Researcher: The target is the PqqA binding protein from Alphaproteobacteria: MTAIAAVDTVPAFNRGFRLRHDPVRQAWVVLAPERLFLLDEPAVEILKLVDGVRSVPAIVDALAIRYDAPREAIAADVEAMLRDLADKGAIRL

The starting nanobody is: QLQLVESGGGLVQAGGSMRLSCAASRNIRTWSVGWHRQAPGKQRELVAKILLSIPSYADSVKGRFTISRDNTKNTVYLQMNSLKVEDTAVYYCAAERSLSAEVYWGQGTQVTVSS

Predicted complex (target, then binder):
């Protein structure tokens, strides 16, 4: 099963990874242990919801309210992105 | 190891429509995929980008261009309506994974809008 774990799963950034607004670049970035990553606007919208408080369903609900797409499609895409970030060590699930 | 192939460009009259396609050689479902354009003598500029189901657009194309994706075909589209002469440019597809330094580019497709 490639789906995200139980409904109470709350994603959060791992040690050494932080979402920050960089005032010099006037952009949102992810700070990683040895580099930073500039984010485009869609990535910023998703990653702001990875706050260590929202569950995966809550993240999906927040995006579904904002975007005119079927919730099931948003859920599948969010789960795939979160799994990819976890595999890279950026977040914990 | 990602290849991107653009298609759909060509000559079109002002006020017309055109759809560009960007076919990826592998699954890009979780990737940020966008269209950039470069007119002669100008710097390349972002036109539209999509991550998952969330699009974003440059101010100059909002309301006229629509980006979309078909994950079953690993393809991203740019529907361009109400075209203007200033939309004339080479359009490039670009894709990048989240938290990656690597950006993959297509070779570009020419769009020419005549008055």
């Amino acid at each position: 099963m490639t789906a995200i774990a139980a409904v109470d799963t709350v994603p959060a950034f791992n040690r050494g990874f932080r979402l920050r607004h960089d005032p010099v670049r006037q952009a949102w970035v992810v700070l990683a242990p040895e580099r930073l990553f500039l984010l485009d606007e869609p990535a910023v919208e998703i990653l702001k919801l990875v706050d260590g408080v929202r569950s995966v369903p809550a993240i999906v609900d927040a995006l579904a309210i904002r975007y005119d797409a079927p919730r099931e499609a948003i859920a599948a895409d969010v789960e795939a992105m979160l799994r990819d970030l976890a595999d890279k060590g950026a977040i914990r699930l | 190891q990602l290849q991107l192939v653009e298609s759909g460009g060509g000559l079109v009259q002002a006020g017309g429509s055109m759809r560009l396609s960007c076919a990826a050689s592998r699954n890009i479902r979780t990737w940020s995929v966008g269209w950039h354009r470069q007119a002669p003598g100008k710097q390349r500029e972002l036109v539209a980008k999509i991550l998952l189901s969330i699009p974003s657009y440059a101010d100059s194309v909002k309301g006229r261009f629509t980006i979309s994706r078909d994950n079953t075909k690993n393809t991203v589209y740019l529907q361009m309506n109400s075209l203007k002469v200033e939309d004339t440019a080479v359009y490039y597809c670009a894709a990048e994974r989240s938290l990656s330094a690597e950006v993959y580019w297509g070779q570009g497709t020419q769009v020419t809008v005549s008055s």

Modeller: All structures and outcomes here are computed predictions, and none has been measured.

Researcher: Numbering each chain sequentially, what happens with the binder replacements Arg97 to Trp and Leu99 to Trp, both in CDR3?

Modeller: The mutant ranks worse than the starting design. Originally, Arg97 forms a salt bridge with target Asp84, and Leu99 rests against target Val30, Phe37 and Leu85. Two bulky rings may be hard to fit, but the mutant has no reliable modelled placement to show this.

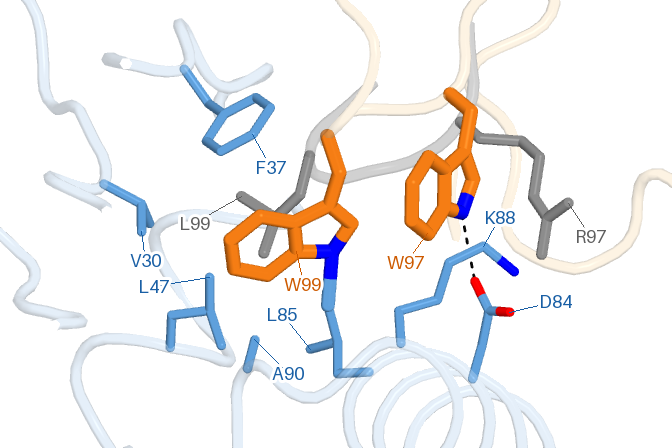
Arg97 to Trp and Leu99 to Trp near target Phe37, Asp84 and Leu85, with old side chains gray, new ones orange and target residues blue. In every panel, a dashed line is a polar contact in that particular model; the text follows the consensus of the predictions, so the two can differ.

Researcher: What about Arg29 to His in CDR1, with Leu99 to Phe?

Modeller: That is also a predicted loss. His is usually neutral and may not sustain Arg29's salt bridge to target Asp77, while Phe is bulkier than Leu. The binding geometry is uncertain, so neither can be singled out.

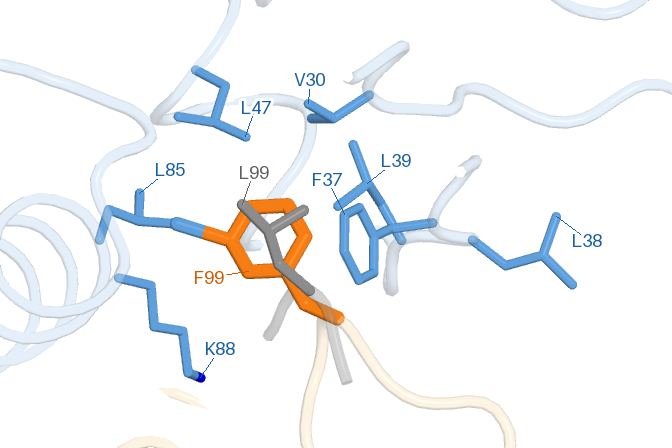
Leu99 to Phe near target Val30, Phe37 and Leu85.

Researcher: And Arg97 to Glu alone?

Modeller: It is predicted to bind better and becomes the parent for the next comparison. Arg97 pairs with target Asp84 but lies near the positive target Lys88. Glu reverses this, touching Lys88 and forming a salt bridge with it, despite the like charge of Asp84 nearby. Binder Ser98 also gains hydrogen bonds to both target residues, which may contribute.

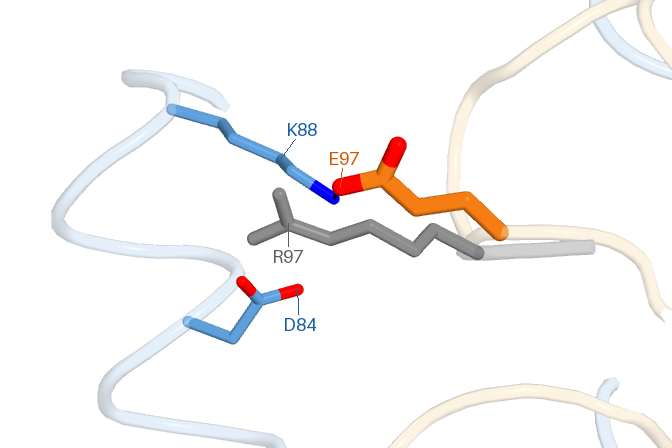
Arg97 to Glu beside target Asp84 and Lys88.

Researcher: How does Ser53 to Gly in CDR2 fare with Glu97 to Arg?

Modeller: It ranks far worse, with no dependable model of the complex. Gly lacks the hydroxyl that bonds to target Asp77, and Arg gives up the charge pairing with target Lys88. Both losses plausibly matter.

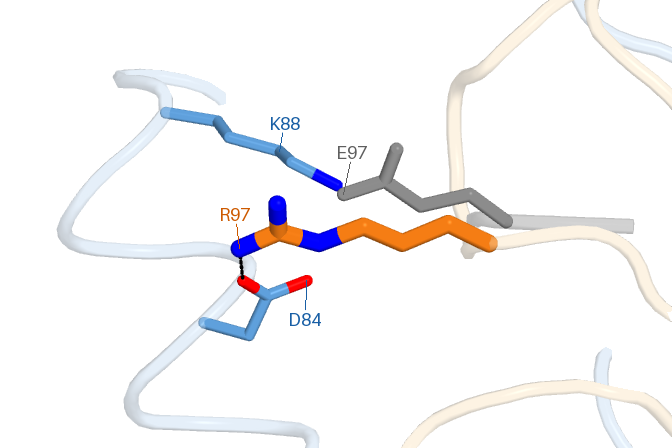
Glu97 to Arg beside target Asp84 and Lys88.

Researcher: What of Ile54 to Phe in CDR2 and Ala101 to Asp in CDR3?

Modeller: Together they give a predicted gain, and both enter the parent. Ile54 touches target Pro42 and Tyr67, and the larger Phe also reaches target Ile46 and Ile74, covering more hydrophobic surface. Ala101 only grazes target Arg35, whereas Asp forms a salt bridge with it. Either or both could be responsible.

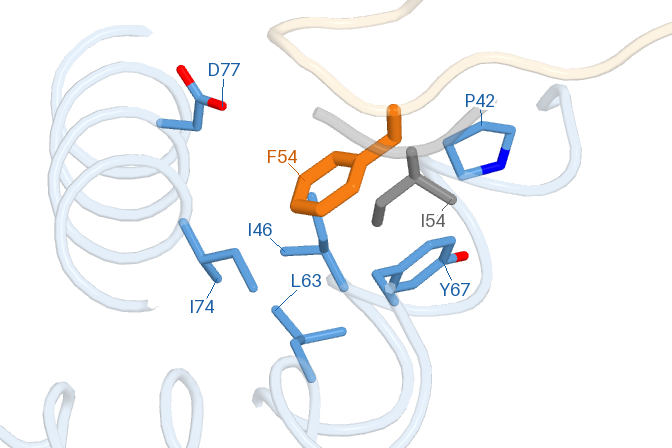
Ile54 to Phe among target Pro42, Ile46, Tyr67 and Ile74.

Researcher: How about Leu52 to Ile in CDR2, with Leu99 to Tyr?

Modeller: This is expected to reduce affinity sharply. In the parent, Leu52 lies against target Asp77 and Met81. Ile branches closer to the backbone, and Tyr brings a large ring and a hydroxyl to Leu99's hydrophobic patch. Poor fit is only an inference, since the mutant cannot be placed with confidence.

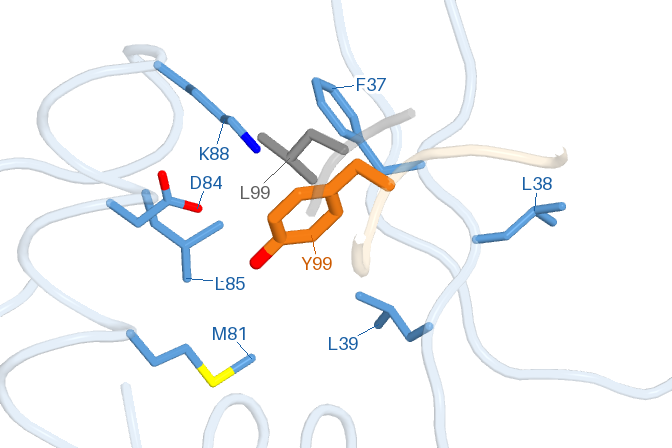
Leu99 to Tyr near target Phe37, Leu39 and Leu85.

Researcher: And Thr30 to Asn in CDR1, with Lys49 to Arg in CDR2?

Modeller: The pair is inferior by the score. Asn30 touches target Ala80 and Asp84 just as Thr does, and Arg49 makes a salt bridge to target Asp40, which Lys simply touches in this parent. These contacts do not explain the loss.

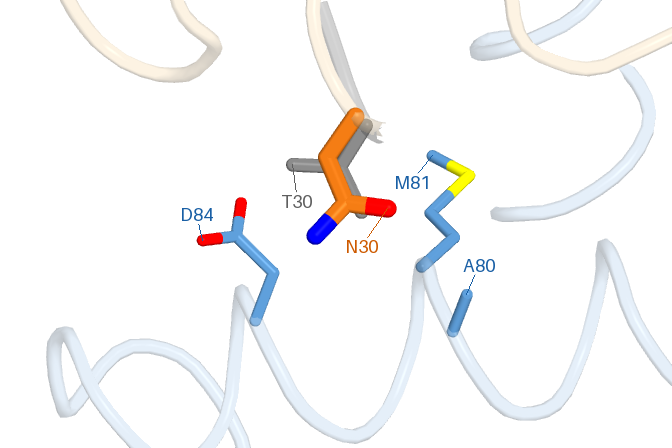
Thr30 to Asn beside target Ala80, Met81 and Asp84.

Researcher: What do Ser98 to Gly and Leu99 to Ile do?

Modeller: They bring a large predicted loss. Gly cannot make Ser98's side-chain hydrogen bonds to target Asp84 and Lys88, and may loosen the loop. Ile keeps position 99 hydrophobic but alters its shape. The new contacts are too uncertain to describe.

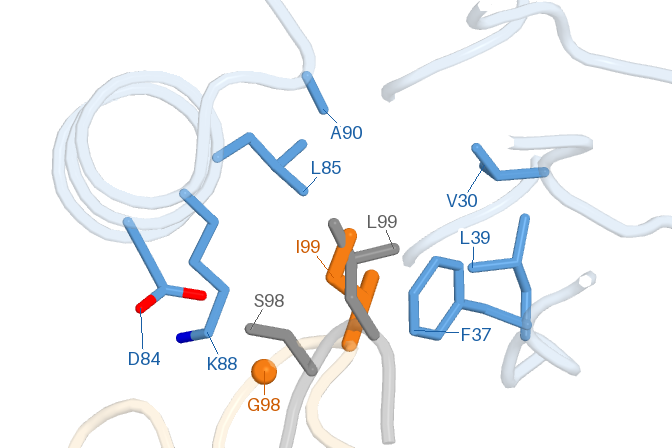
Ser98 to Gly and Leu99 to Ile near target Phe37, Asp84, Leu85 and Lys88.

Researcher: And Leu99 to Gln with Asp101 to Tyr?

Modeller: The mutant is predicted to bind far worse, and it settles into no convincing orientation. Gln offers a polar amide to a hydrophobic patch, and Tyr lacks the charge that pairs with target Arg35, so both are possible causes.

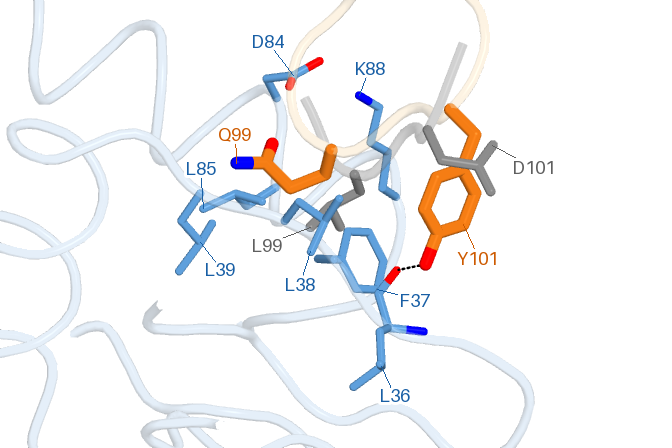
Leu99 to Gln and Asp101 to Tyr near target Leu36, Phe37 and Leu85.

Researcher: What about Leu52 to Arg with Asp101 to Trp?

Modeller: It ranks far worse too. Arg would bring a charge up against the nonpolar target Met81, while Trp cannot keep the salt bridge to target Arg35. This reasoning rests on the parent, as the mutant's own placement is unreliable.

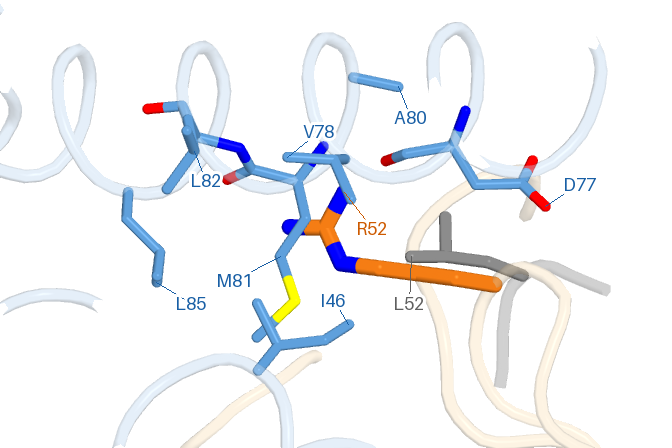
Leu52 to Arg, overlaid on the parent's pose, near target Ile46, Asp77 and Met81.

Researcher: How do Ser53 to Arg and Asp101 to Asn compare?

Modeller: They rank about level with the parent, which is kept. Arg53 trades Ser's hydrogen bonds to target Asp77 for a salt bridge and also touches target Ala73. The neutral Asn101 loses the salt bridge to target Arg35 and hardly meets it. A gain may offset a loss, or both effects may be small.

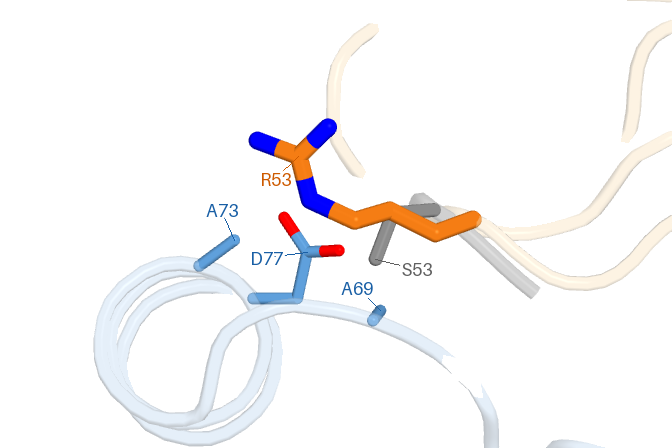
Ser53 to Arg near target Ala69, Ala73 and Asp77.

Researcher: And Arg29 to Lys with Ser32 to Asn, both in CDR1?

Modeller: Predicted binding is essentially unchanged, so the parent stays. Lys29 still touches target Ala80 but lacks the salt bridge to target Asp77. Asn32 preserves the hydrogen bond to target Asp40, and binder Leu99 picks up contact with target Lys88. The Arg29 salt bridge appears dispensable in this combination.

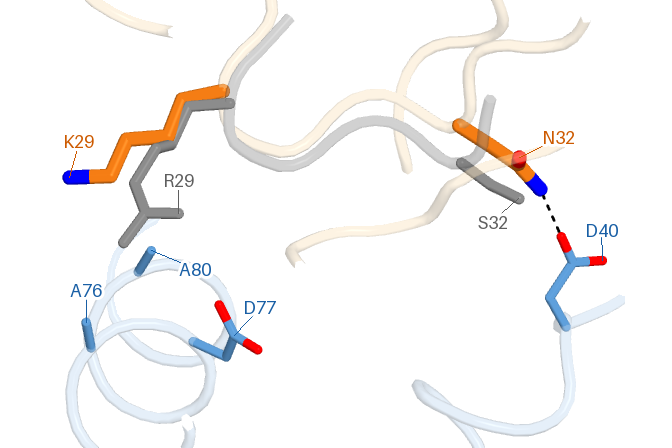
Arg29 to Lys and Ser32 to Asn near target Asp40, Asp77 and Ala80.

Researcher: What happens with Ser56 to Asp in CDR2 and Ser98 to Gln?

Modeller: The mutant is superior by the score and becomes the parent. Neither Ser nor Asp at 56 holds a steady contact with the target. Gln98 gives up Ser's side-chain hydrogen bonds, keeps the backbone bond to target Lys88 and reaches target Met81. Binder Leu51 also gains contact with target Asp40. The added packing may explain the gain, though a contribution from Asp56 cannot be excluded.

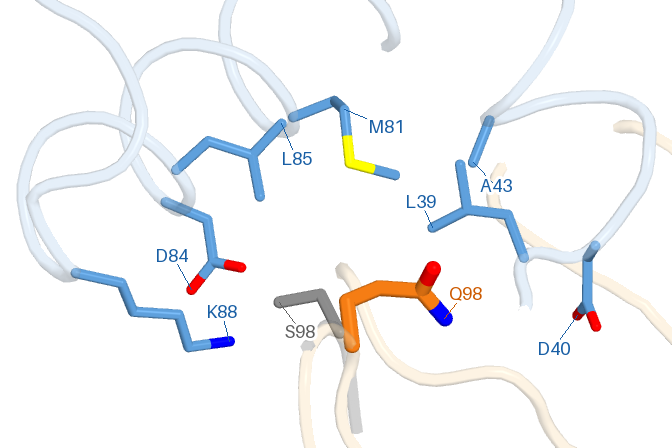
Ser98 to Gln among target Met81, Asp84 and Lys88.

Researcher: And Ser53 to Ala with Leu99 to Phe?

Modeller: This is predicted to bind worse. Ala53 keeps the backbone hydrogen bond to target Asp77 but loses the side-chain one. Phe99 retains Leu's partners and adds target Leu39 and Ala90, while binder Gln98 shifts from target Met81 to Leu39 and Asp40. The missing hydroxyl or the rearrangement may outweigh the extra contacts.

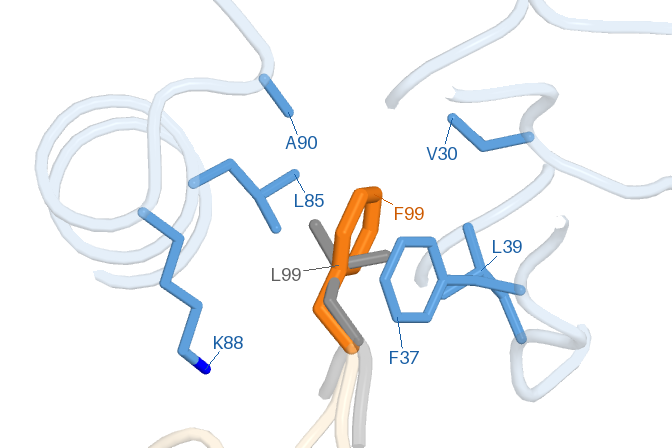
Leu99 to Phe among target Val30, Phe37, Leu39, Leu85 and Ala90.

Researcher: What does Thr30 to Phe do alone?

Modeller: It causes a large predicted loss. Phe still touches target Ala80 and Asp84, but binder Arg29, Leu51 and Gln98 lose contact with target Ala80, Asp40 and Met81, respectively. Binder Asp56 also comes near the like charge of target Glu41. The ring may be nudging the whole binder out of position.

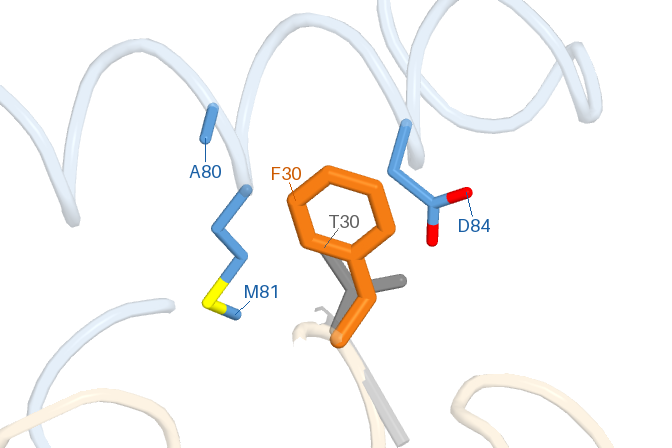
Thr30 to Phe beside target Ala80, Met81 and Asp84.

Researcher: And Leu52 to Asn?

Modeller: That is expected to reduce affinity greatly. Asn stays against target Asp77 but loses target Met81. Binder Gln98 also leaves Met81, and binder Leu51 leaves target Asp40. Since Asn is close to Leu in size, the site probably needs a hydrophobic side chain.

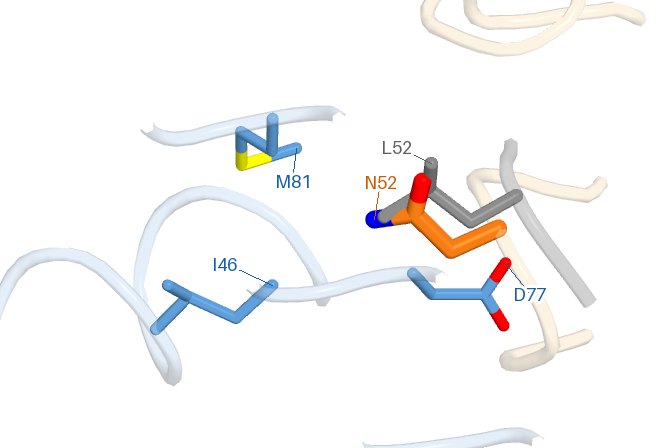
Leu52 to Asn near target Ile46, Asp77 and Met81.

Researcher: Which design ranks best overall?

Modeller: The one carrying Ile54 to Phe, Ser56 to Asp, Arg97 to Glu, Ser98 to Gln and Ala101 to Asp. It ranks far better than the start, and its interface is predicted with moderate confidence. Its sequence is: QLQLVESGGGLVQAGGSMRLSCAASRNIRTWSVGWHRQAPGKQRELVAKILLSFPDYADSVKGRFTISRDNTKNTVYLQMNSLKVEDTAVYYCAAEEQLSDEVYWGQGTQVTVSS

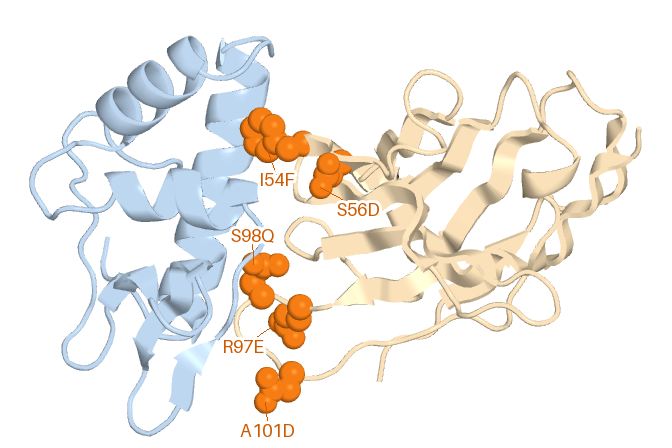
The whole final complex, with the target pale blue, the binder pale orange and side chains that differ from the start as orange spheres.

Researcher: What does this target want from a binder?

Modeller: The predictions favor well-fitting hydrophobic side chains: Leu51 and Leu52 around target Met81, Phe54 against target Pro42 and Tyr67, and Leu99 against target Val30, Phe37 and Leu85.

Around these, they favor Glu97 facing target Lys88, the only gain isolated by a single replacement. Asp101 by target Arg35 and Gln98 by target Met81 also look useful, though, like Phe54, each arrives with another change. Polar Ser32 and positive Lys49 meet target Asp40, Ser53 bonds to target Asp77, and the compact Thr30 fits against target Ala80 and Asp84.

The predictions argue against a bulky ring at binder position 30, a polar residue at 52 and Arg at 97. They also favor leaving Leu99 alone: every mutant that replaces it ranks worse, although each carries a second replacement that may share the blame.